The target is the regulatory protein RecX from Xanthomonas.

RecX sequence: MSDEETEVHRRQCEARYWLRQGYTDARSVALLQQLVAAKRGDQAAQDLRDEMREQWKSRRQWQKEQLL

Starting antibody Fv, with heavy chain (HC) and light chain (LC) each numbered sequentially: VH: EVQLVQSGAEVKKPGESLKISCKGSGYSSKGVLIGWVRQMPGKGLEWMGDILLDLSVITYSEKFKVQVTISADKSISTAYLQWSSLKASDTAMYYCARETLNIGDQLLPGLDYWGQGTLVTVSS VL: DIVMTQTPLSLSVTPGQPASISCRSSQSLVDWDGNTYLHWYLQKPGQSPQLLIYKVSNRFSGVPDRFSGSGSGTDFTLKISRVEAEDVGVYYCSQNYASPVTFGQGTKVEIK

Backbone model:
């Protein structure tokens, strides 16, 4: 896996993790953004929010891949 | 069963500090917020702020942000509301209430369980 | 802050008759997940508030089916099809769409 593919996969997996934990609405995501901004900066928080929104839109596809 | 048990009534003088508690049981702290709601005598409900227990993320209403401190001790499933210097206008009933995040297909139901309330009376 | 406005503020009802309470929000409560974050609470005399209806129309556990919620966007209604003595208290609508969480002023329901 290339470094770019590894980084894309990490971002997707992180976003999916938080969506599975119940961070699926704007208010809940804002709570998560507070934490991420404090720990990793505002850009990282925004990037995670943007990825979470994208993964939410496509959730049917990657939820089907969960075989357990 | 889910329970929120609050500390007992308090009678205080202006300028004194106070810390009241809300002990939860019957649920894990994952994806749980504990919020604090004020009800002044004869008045409606005012949300003061909350704490997301597993991540320790605290949100305040701007009205209360400099007046109170919200905290929690996850090891004993307890949330706290704290004043450094009480005023007579702090006389009110204070409730804690639970909110849960969506997990799977479960709906987010708002403030689903409430503590019994802690009456705080501040008078000279 | 999202302002929640209830009408009426007081309601006197003959037992067995219907009651209806209106709640209006100052902005849409519809989130990007498609849910509408409007809830109804009842505070009976001398008691803590209790959740009745969540997300507009979903009855919470143990709530009788004479309670129903409806509405969309910014306009919401709680209906009690036949008011009983145990339904006396103050009803609040609330939103947790955005921080701060806000409540309506409350509607006091009494039996006449």
């Amino acid at each position: 896996m290339s470094d770019e593919e590894t980084e894309v996969h990490r971002r997707q997996c992180e976003a999916r993790y938080w969506l599975r934990q119940g961070y699926t609405d704007a208010r809940s995501v804002a709570l998560l953004q507070q934490l991420v901004a404090a720990k990793r900066g505002d850009q990282a928080a925004q990037d995670l929010r943007d990825e979470m929104r994208e993964q939410w839109k496509s959730r049917r596809q990657w939820q089907k891949e969960q075989l357990l | 069963e889910v329970q929120l048990v609050q500390s007992g009534a308090e009678v205080k003088k202006p300028g004194e500090s106070l810390k009241i508690s809300c002990k939860g049981s019957g649920y894990s702290s994952k994806g749980v917020l504990i919020g604090w709601v004020r009800q002044m005598p004869g008045k409606g409900l005012e949300w003061m702020g909350d704490i997301l227990l597993d991540l320790s993320v605290i949100t305040y209403s701007e009205k209360f942000k400099v007046q109170v401190t919200i905290s929690a001790d996850k090891s004993i499933s307890t949330a706290y509301l704290q004043w450094s210097s009480l005023k007579a206008s702090d006389t009110a009933m204070y409730y804690c209430a639970r909110e849960t995040l969506n997990i799977g297909d479960q709906l987010l139901p708002g403030l689903d369980y409430w503590g019994q309330g802690t009456l705080v009376t501040v008078s000279s | 802050d999202i302002v929640m406005t209830q009408t009426p503020l007081s309601l006197s009802v003959t037992p067995g008759q219907p009651a209806s309470i209106s709640c209006r929000s100052s902005q849409s409560l519809v989130d990007w997940d498609g849910n509408t974050y409007l809830h109804w609470y009842l505070q009976k005399p001398g008691q803590s508030p209790q959740l009745l209806i969540y997300k507009v129309s979903n009855r919470f556990s143990g709530v009788p089916d004479r309670f129903s919620g409806s509405g969309s966007g910014t306009d919401f209604t709680l209906k009690i099809s036949r008011v009983e003595a145990e339904d006396v208290g103050v009803y609040y609508c609330s939103q947790n769409y955005a921080s701060p969480v806000t409540f309506g002023q409350g509607t006091k329901v009494e039996i006449k």

All structures and binding outcomes here are computer predictions, not laboratory measurements.

## Variant 1: LC D31P/S99D

LC D31P/S99D gives a large predicted loss against the starting design, which remains the reference. LC Asp31 in CDR-L1 rests against RecX Asp25 and Ala26 and hydrogen-bonds to the Ala26 backbone, while LC Ser99 in CDR-L3 hydrogen-bonds to RecX Arg27. Proline cannot make aspartate's side-chain bond and may distort the loop. However, the variant has no reliable bound structure, and either change could be responsible.

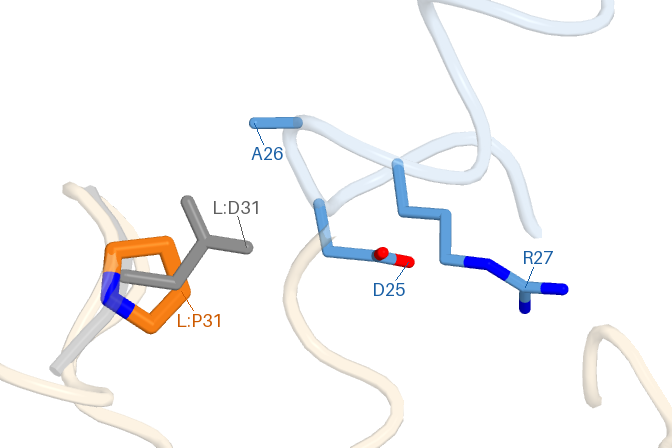
LC D31P, overlaid on the reference pose near RecX Asp25, Ala26 and Arg27, with the old side chain gray, the new one orange and target residues blue. The close-ups each come from a single predicted structure, whose polar contacts are dashed; a bond that most other predictions lack is treated as absent in the text.

## Variant 2: LC N96S

LC N96S is predicted to improve binding and becomes the reference. This CDR-L3 position only grazes RecX Arg27, as either asparagine or serine, so the contacts do not explain the gain. Possibly the smaller residue leaves that arginine more room for its salt bridges to HC Asp50 and HC Glu99.

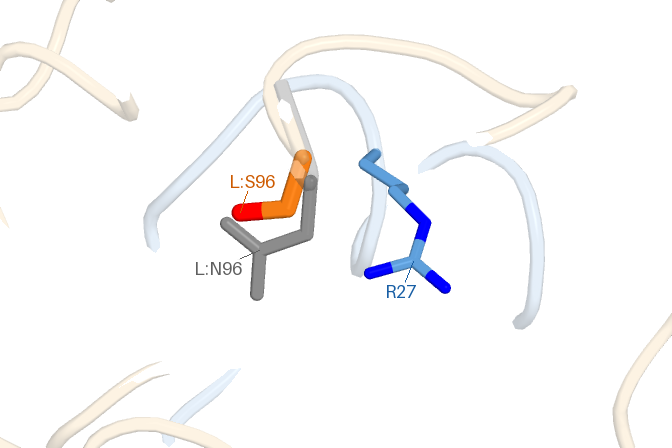
LC N96S beside RecX Arg27.

## Variant 3: LC D31E

With LC D31E, predicted binding is much weaker. Glutamate keeps the negative charge near RecX Asp25 and adds just one methylene, yet the antibody can no longer be placed with confidence. The hydrogen bond to the RecX Ala26 backbone may depend on aspartate's shorter reach.

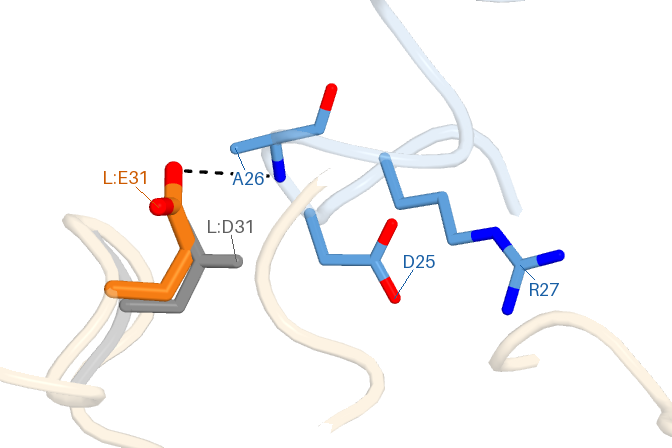
LC D31E with RecX Asp25, Ala26 and Arg27.

## Variant 4: LC D31N/D33F

LC D31N/D33F is predicted to be strongly deleterious. Both aspartates lie close to RecX Asp25, and LC Asp33 also sits against RecX Thr24 and Trp56. Removing like charges looks attractive, but no dependable complex results. Any relief of repulsion seems outweighed, perhaps by altered hydrogen bonding at LC 31 or the bulky ring at LC 33.

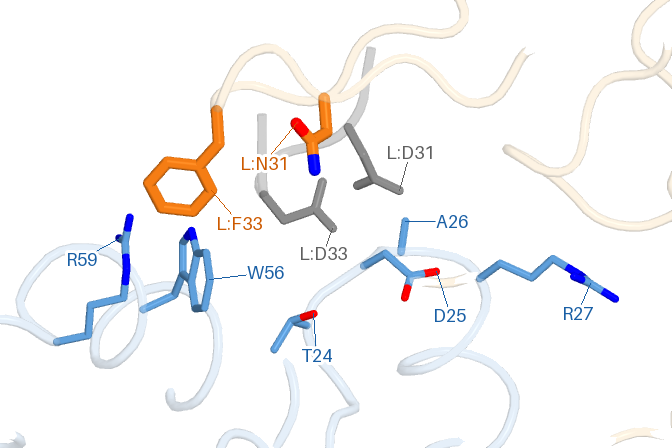
LC D31N/D33F, overlaid on the reference pose near RecX Thr24, Asp25, Ala26 and Trp56.

## Variant 5: HC N102L/LC W32M

Pairing HC N102L with LC W32M is predicted to impair binding severely. In the reference, HC Asn102 in CDR-H3 hydrogen-bonds to RecX Thr24. LC Trp32 in CDR-L1 covers RecX Thr24 to Ala26, Val29, Met52, Arg53 and Trp56, with a backbone hydrogen bond to Trp56. Leucine lacks the polar amide, and methionine replaces a flat ring with a flexible chain, but their effects cannot be separated.

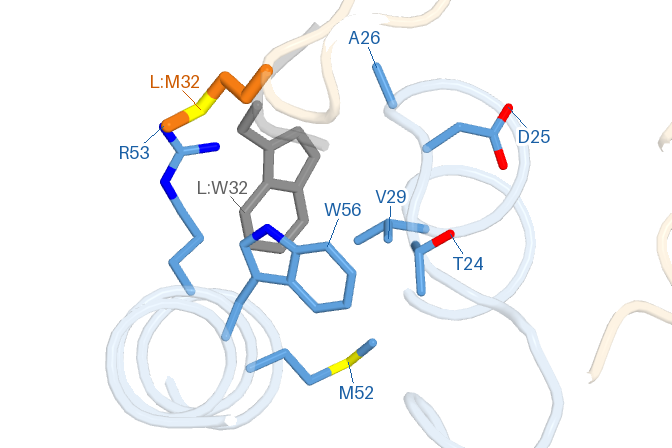
LC W32M among RecX residues including Asp25, Val29, Arg53 and Trp56.

## Variant 6: HC L55I/LC D33E

HC L55I/LC D33E brings a large predicted loss. HC Leu55 in CDR-H2 lies on a hydrophobic patch formed by RecX Trp18, Tyr23 and Leu35. Isoleucine branches closer to the backbone and may fit it differently, while glutamate at LC 33 extends an acid already near RecX Asp25. Both changes are conservative, yet together they leave no trustworthy pose.

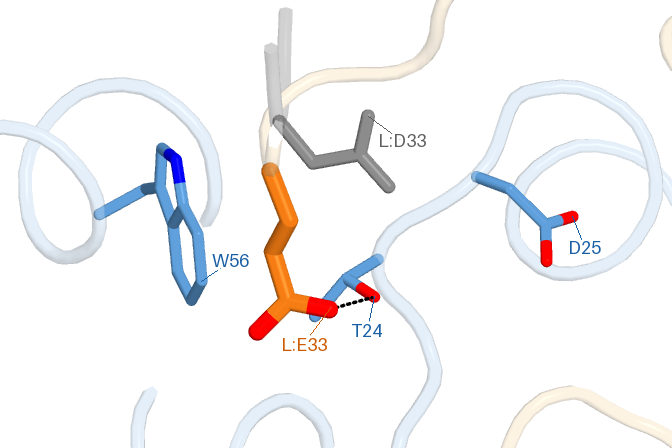
LC D33E next to RecX Thr24, Asp25 and Trp56.

## Variant 7: HC N102R/LC W32M

For HC N102R/LC W32M, predicted binding is far weaker. A long, charged arginine replaces the asparagine bonded to RecX Thr24, and the new contacts are uncertain. Methionine at LC 32 is shared with variant 5, making it a suspect. However, both variants also put a larger residue at HC 102, which could equally explain them.

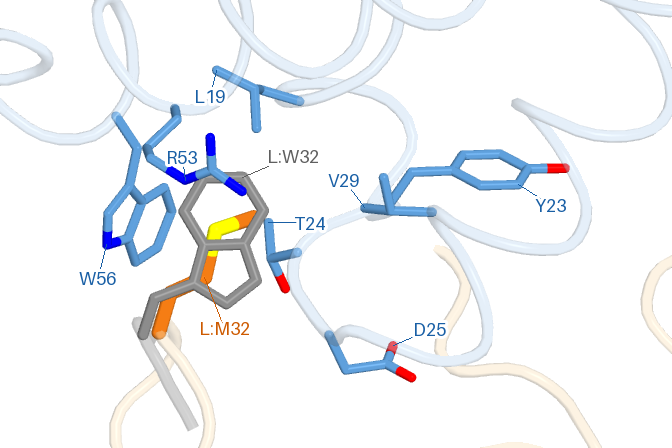
LC W32M with RecX residues including Tyr23, Thr24, Arg53 and Trp56.

## Variant 8: HC L52W/LC W32R

HC L52W/LC W32R is predicted to be highly deleterious. HC Leu52 in CDR-H2 nestles against RecX Tyr23 and Leu31, where tryptophan may be too large. Arginine at LC 32 would bring positive charge toward RecX Arg53. Crowding and repulsion are both plausible, but there is no convincing bound structure to check them against.

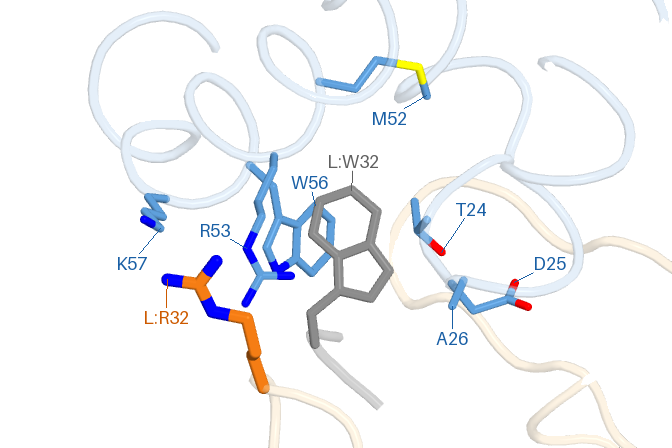
LC W32R, overlaid on the reference pose near RecX Asp25, Arg53, Trp56 and Lys57.

## Variant 9: HC L55I/LC S96W

Combining HC L55I and LC S96W greatly weakens predicted binding. Isoleucine again replaces the leucine on the RecX hydrophobic patch, and tryptophan replaces a small serine beside RecX Arg27. The ring could crowd that arginine's salt bridges. HC L55I may contribute too, although here, as in variant 6, a second change obscures its effect.

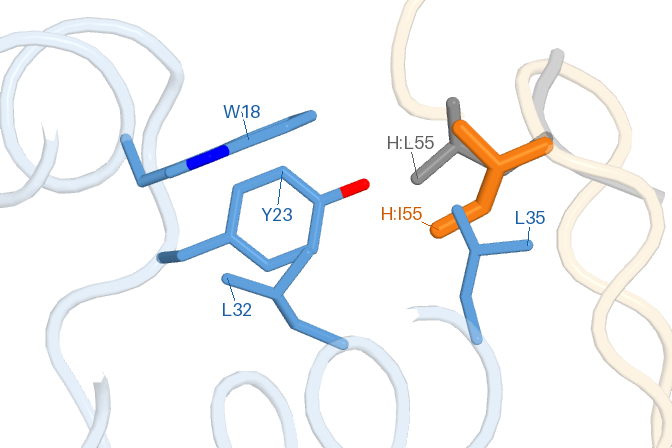
HC L55I against RecX Trp18, Tyr23, Leu32 and Leu35.

## Variant 10: LC D33S

LC D33S alone causes a large predicted loss. Serine removes the like charge near RecX Asp25, but offers less surface to RecX Thr24, Asp25 and Trp56, and the pose becomes unreliable. Aspartate's fit apparently matters more than its electrostatic cost, which also agrees with the phenylalanine and glutamate variants.

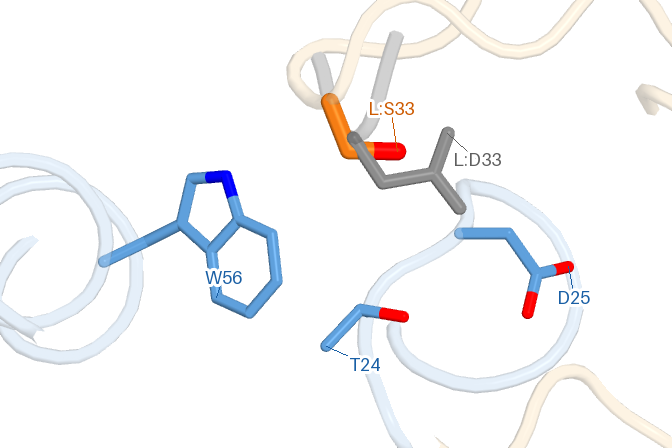
LC D33S near RecX Thr24, Asp25 and Trp56.

## Variant 11: HC N102G

HC N102G is predicted to be roughly neutral, so the reference still carries only LC N96S. The hydrogen bond to RecX Thr24 disappears, and glycine merely brushes RecX Gly22 and Thr24. That bond therefore looks dispensable, and losing it is unlikely by itself to explain variants 5 and 7.

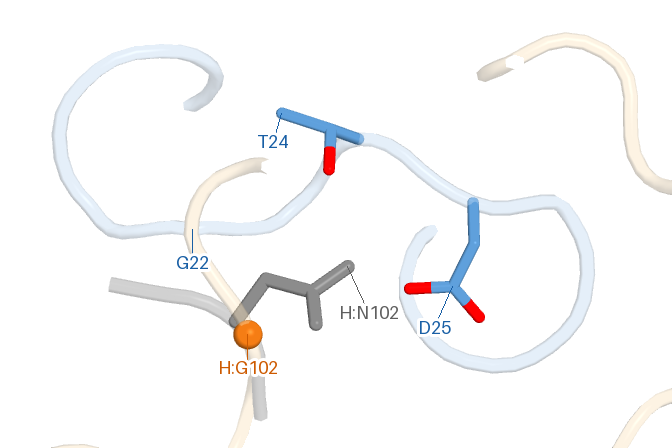
HC N102G beside RecX Gly22, Thr24 and Asp25.

## Variant 12: HC E99D/LC S96Y

HC E99D/LC S96Y is predicted to impair binding sharply. Both positions face RecX Arg27, with which HC Glu99 in CDR-H3 forms a salt bridge. Aspartate keeps the charge but may fall short of its partner, while tyrosine, like tryptophan earlier, may overfill LC 96. Either could account for the lack of a well-defined complex.

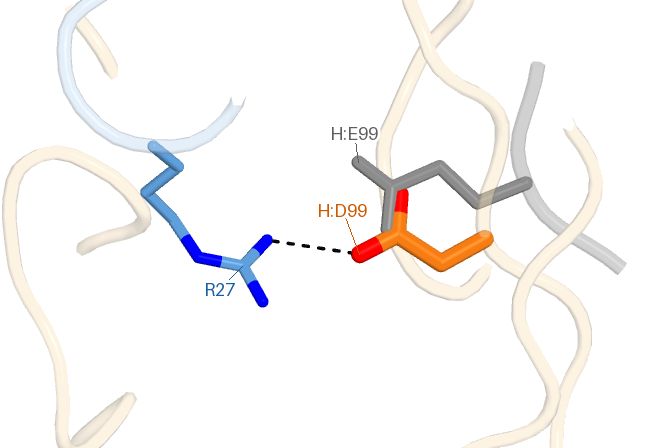
HC E99D with RecX Arg27.

## Variant 13: HC N102G/L107S

HC N102G/L107S yields a predicted gain, and both changes join LC N96S in the reference. HC Gly102 gives up the bond to RecX Thr24 and lightly touches RecX Gln21 and Gly22. HC 107, also in CDR-H3, makes no persistent target contact as leucine or serine. Elsewhere, the backbone hydrogen bond from HC Ile58 to RecX Gln34 is lost.

The contacts thus offer no explanation. Since HC N102G alone is neutral, the gain points to HC L107S, by itself or together with glycine, perhaps through the loop's conformation.

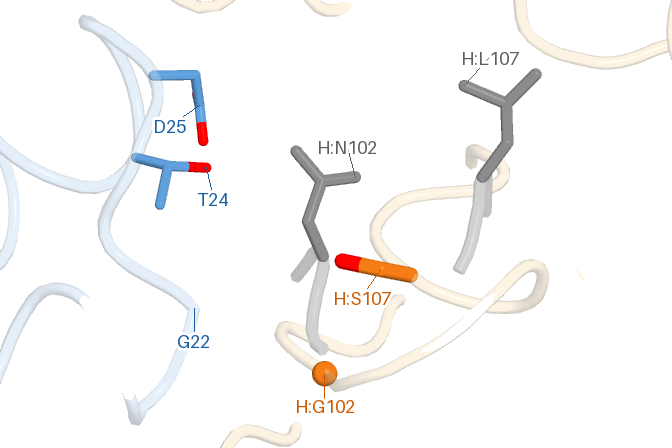
HC N102G/L107S with RecX Gly22, Thr24 and Asp25.

## Variant 14: HC L55K/LC S96W

With HC L55K/LC S96W, predicted binding is much weaker than in the updated reference. There, HC Leu55 touches RecX Trp18 and Leu35, a nonpolar setting that should suit a charged lysine poorly. The new contacts are unresolved, though, and every variant with an aromatic residue at LC 96 has fared badly, so lysine cannot be singled out.

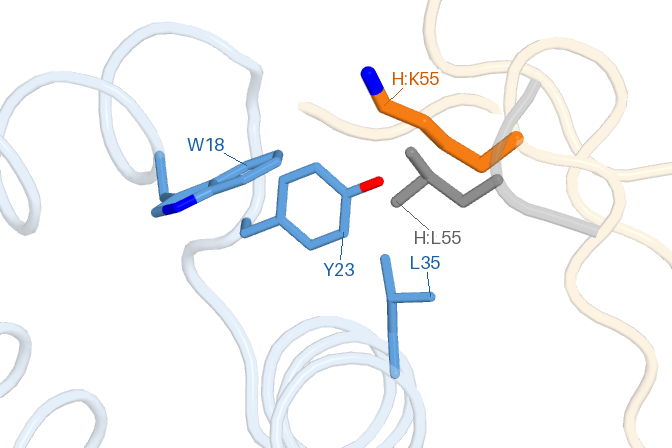
HC L55K near RecX Trp18, Tyr23 and Leu35.

## Variant 15: HC L101I/LC W32N

HC L101I/LC W32N is predicted to be beneficial, and both changes are kept. In CDR-H3, HC Leu101 contacts RecX Tyr23 and Ser28, whereas isoleucine lies against RecX Gly22 and Tyr23. LC Asn32 gives up tryptophan's broad packing and backbone hydrogen bond, and only skims RecX Trp56. Meanwhile, HC Ile58 regains its bond to RecX Gln34, and LC Asp31 loses its packing against RecX Ala26.

The large ring at LC 32 thus appears unnecessary despite its extensive contacts. Better seating of the heavy chain may compensate, but neither change can be credited separately.

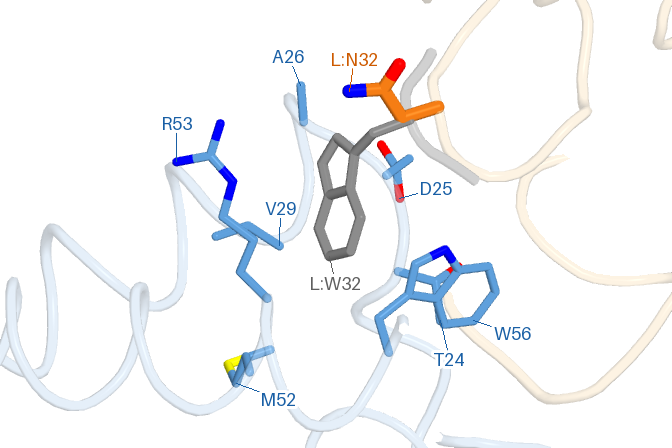
LC W32N with RecX residues including Thr24, Asp25, Arg53 and Trp56.

## What the predictions favor

Variant 15 is the best design overall, carrying HC L101I/N102G/L107S and LC W32N/N96S. Its predicted binding is far stronger than the starting design's, and its interface is modelled with moderate confidence.

Final sequence: VH: EVQLVQSGAEVKKPGESLKISCKGSGYSSKGVLIGWVRQMPGKGLEWMGDILLDLSVITYSEKFKVQVTISADKSISTAYLQWSSLKASDTAMYYCARETIGIGDQSLPGLDYWGQGTLVTVSS VL: DIVMTQTPLSLSVTPGQPASISCRSSQSLVDNDGNTYLHWYLQKPGQSPQLLIYKVSNRFSGVPDRFSGSGSGTDFTLKISRVEAEDVGVYYCSQSYASPVTFGQGTKVEIK

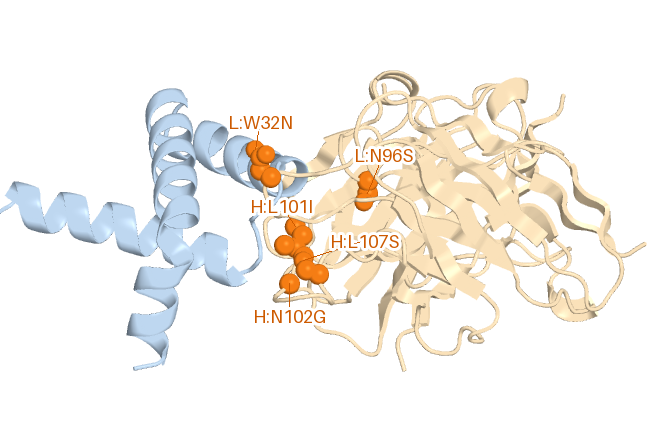
The final complex, with RecX pale blue, the antibody pale orange and side chains that differ from the start as orange spheres.

The predictions favor a pair of acids, HC Asp50 and Glu99, salt-bridged to RecX Arg27, with a small serine nearby at LC 96. They also favor aliphatic side chains at HC 33, 52, 55, 57 and 101 across the RecX surface formed by Trp18, Tyr23, Leu31 and Leu35. Hydrogen bonds from HC Lys30 to RecX Gln21 and from the HC Ile58 backbone to RecX Gln34 supplement this packing.

Around RecX Thr24 to Ala26, aspartate is preferred at both LC 31 and LC 33 despite the neighboring RecX Asp25, which LC Tyr37 and HC Leu108 also contact. Small or polar residues are accommodated at HC 102, HC 107 and LC 32.

The clearest changes to avoid are lengthening LC Asp31 and trimming LC Asp33 to serine, each a large predicted loss alone. Aromatics at LC 96, methionine or arginine at LC 32, larger residues at HC 52 or 102, a shorter acid at HC 99, and isoleucine or lysine at HC 55 also look unfavorable, although that evidence comes only from paired changes.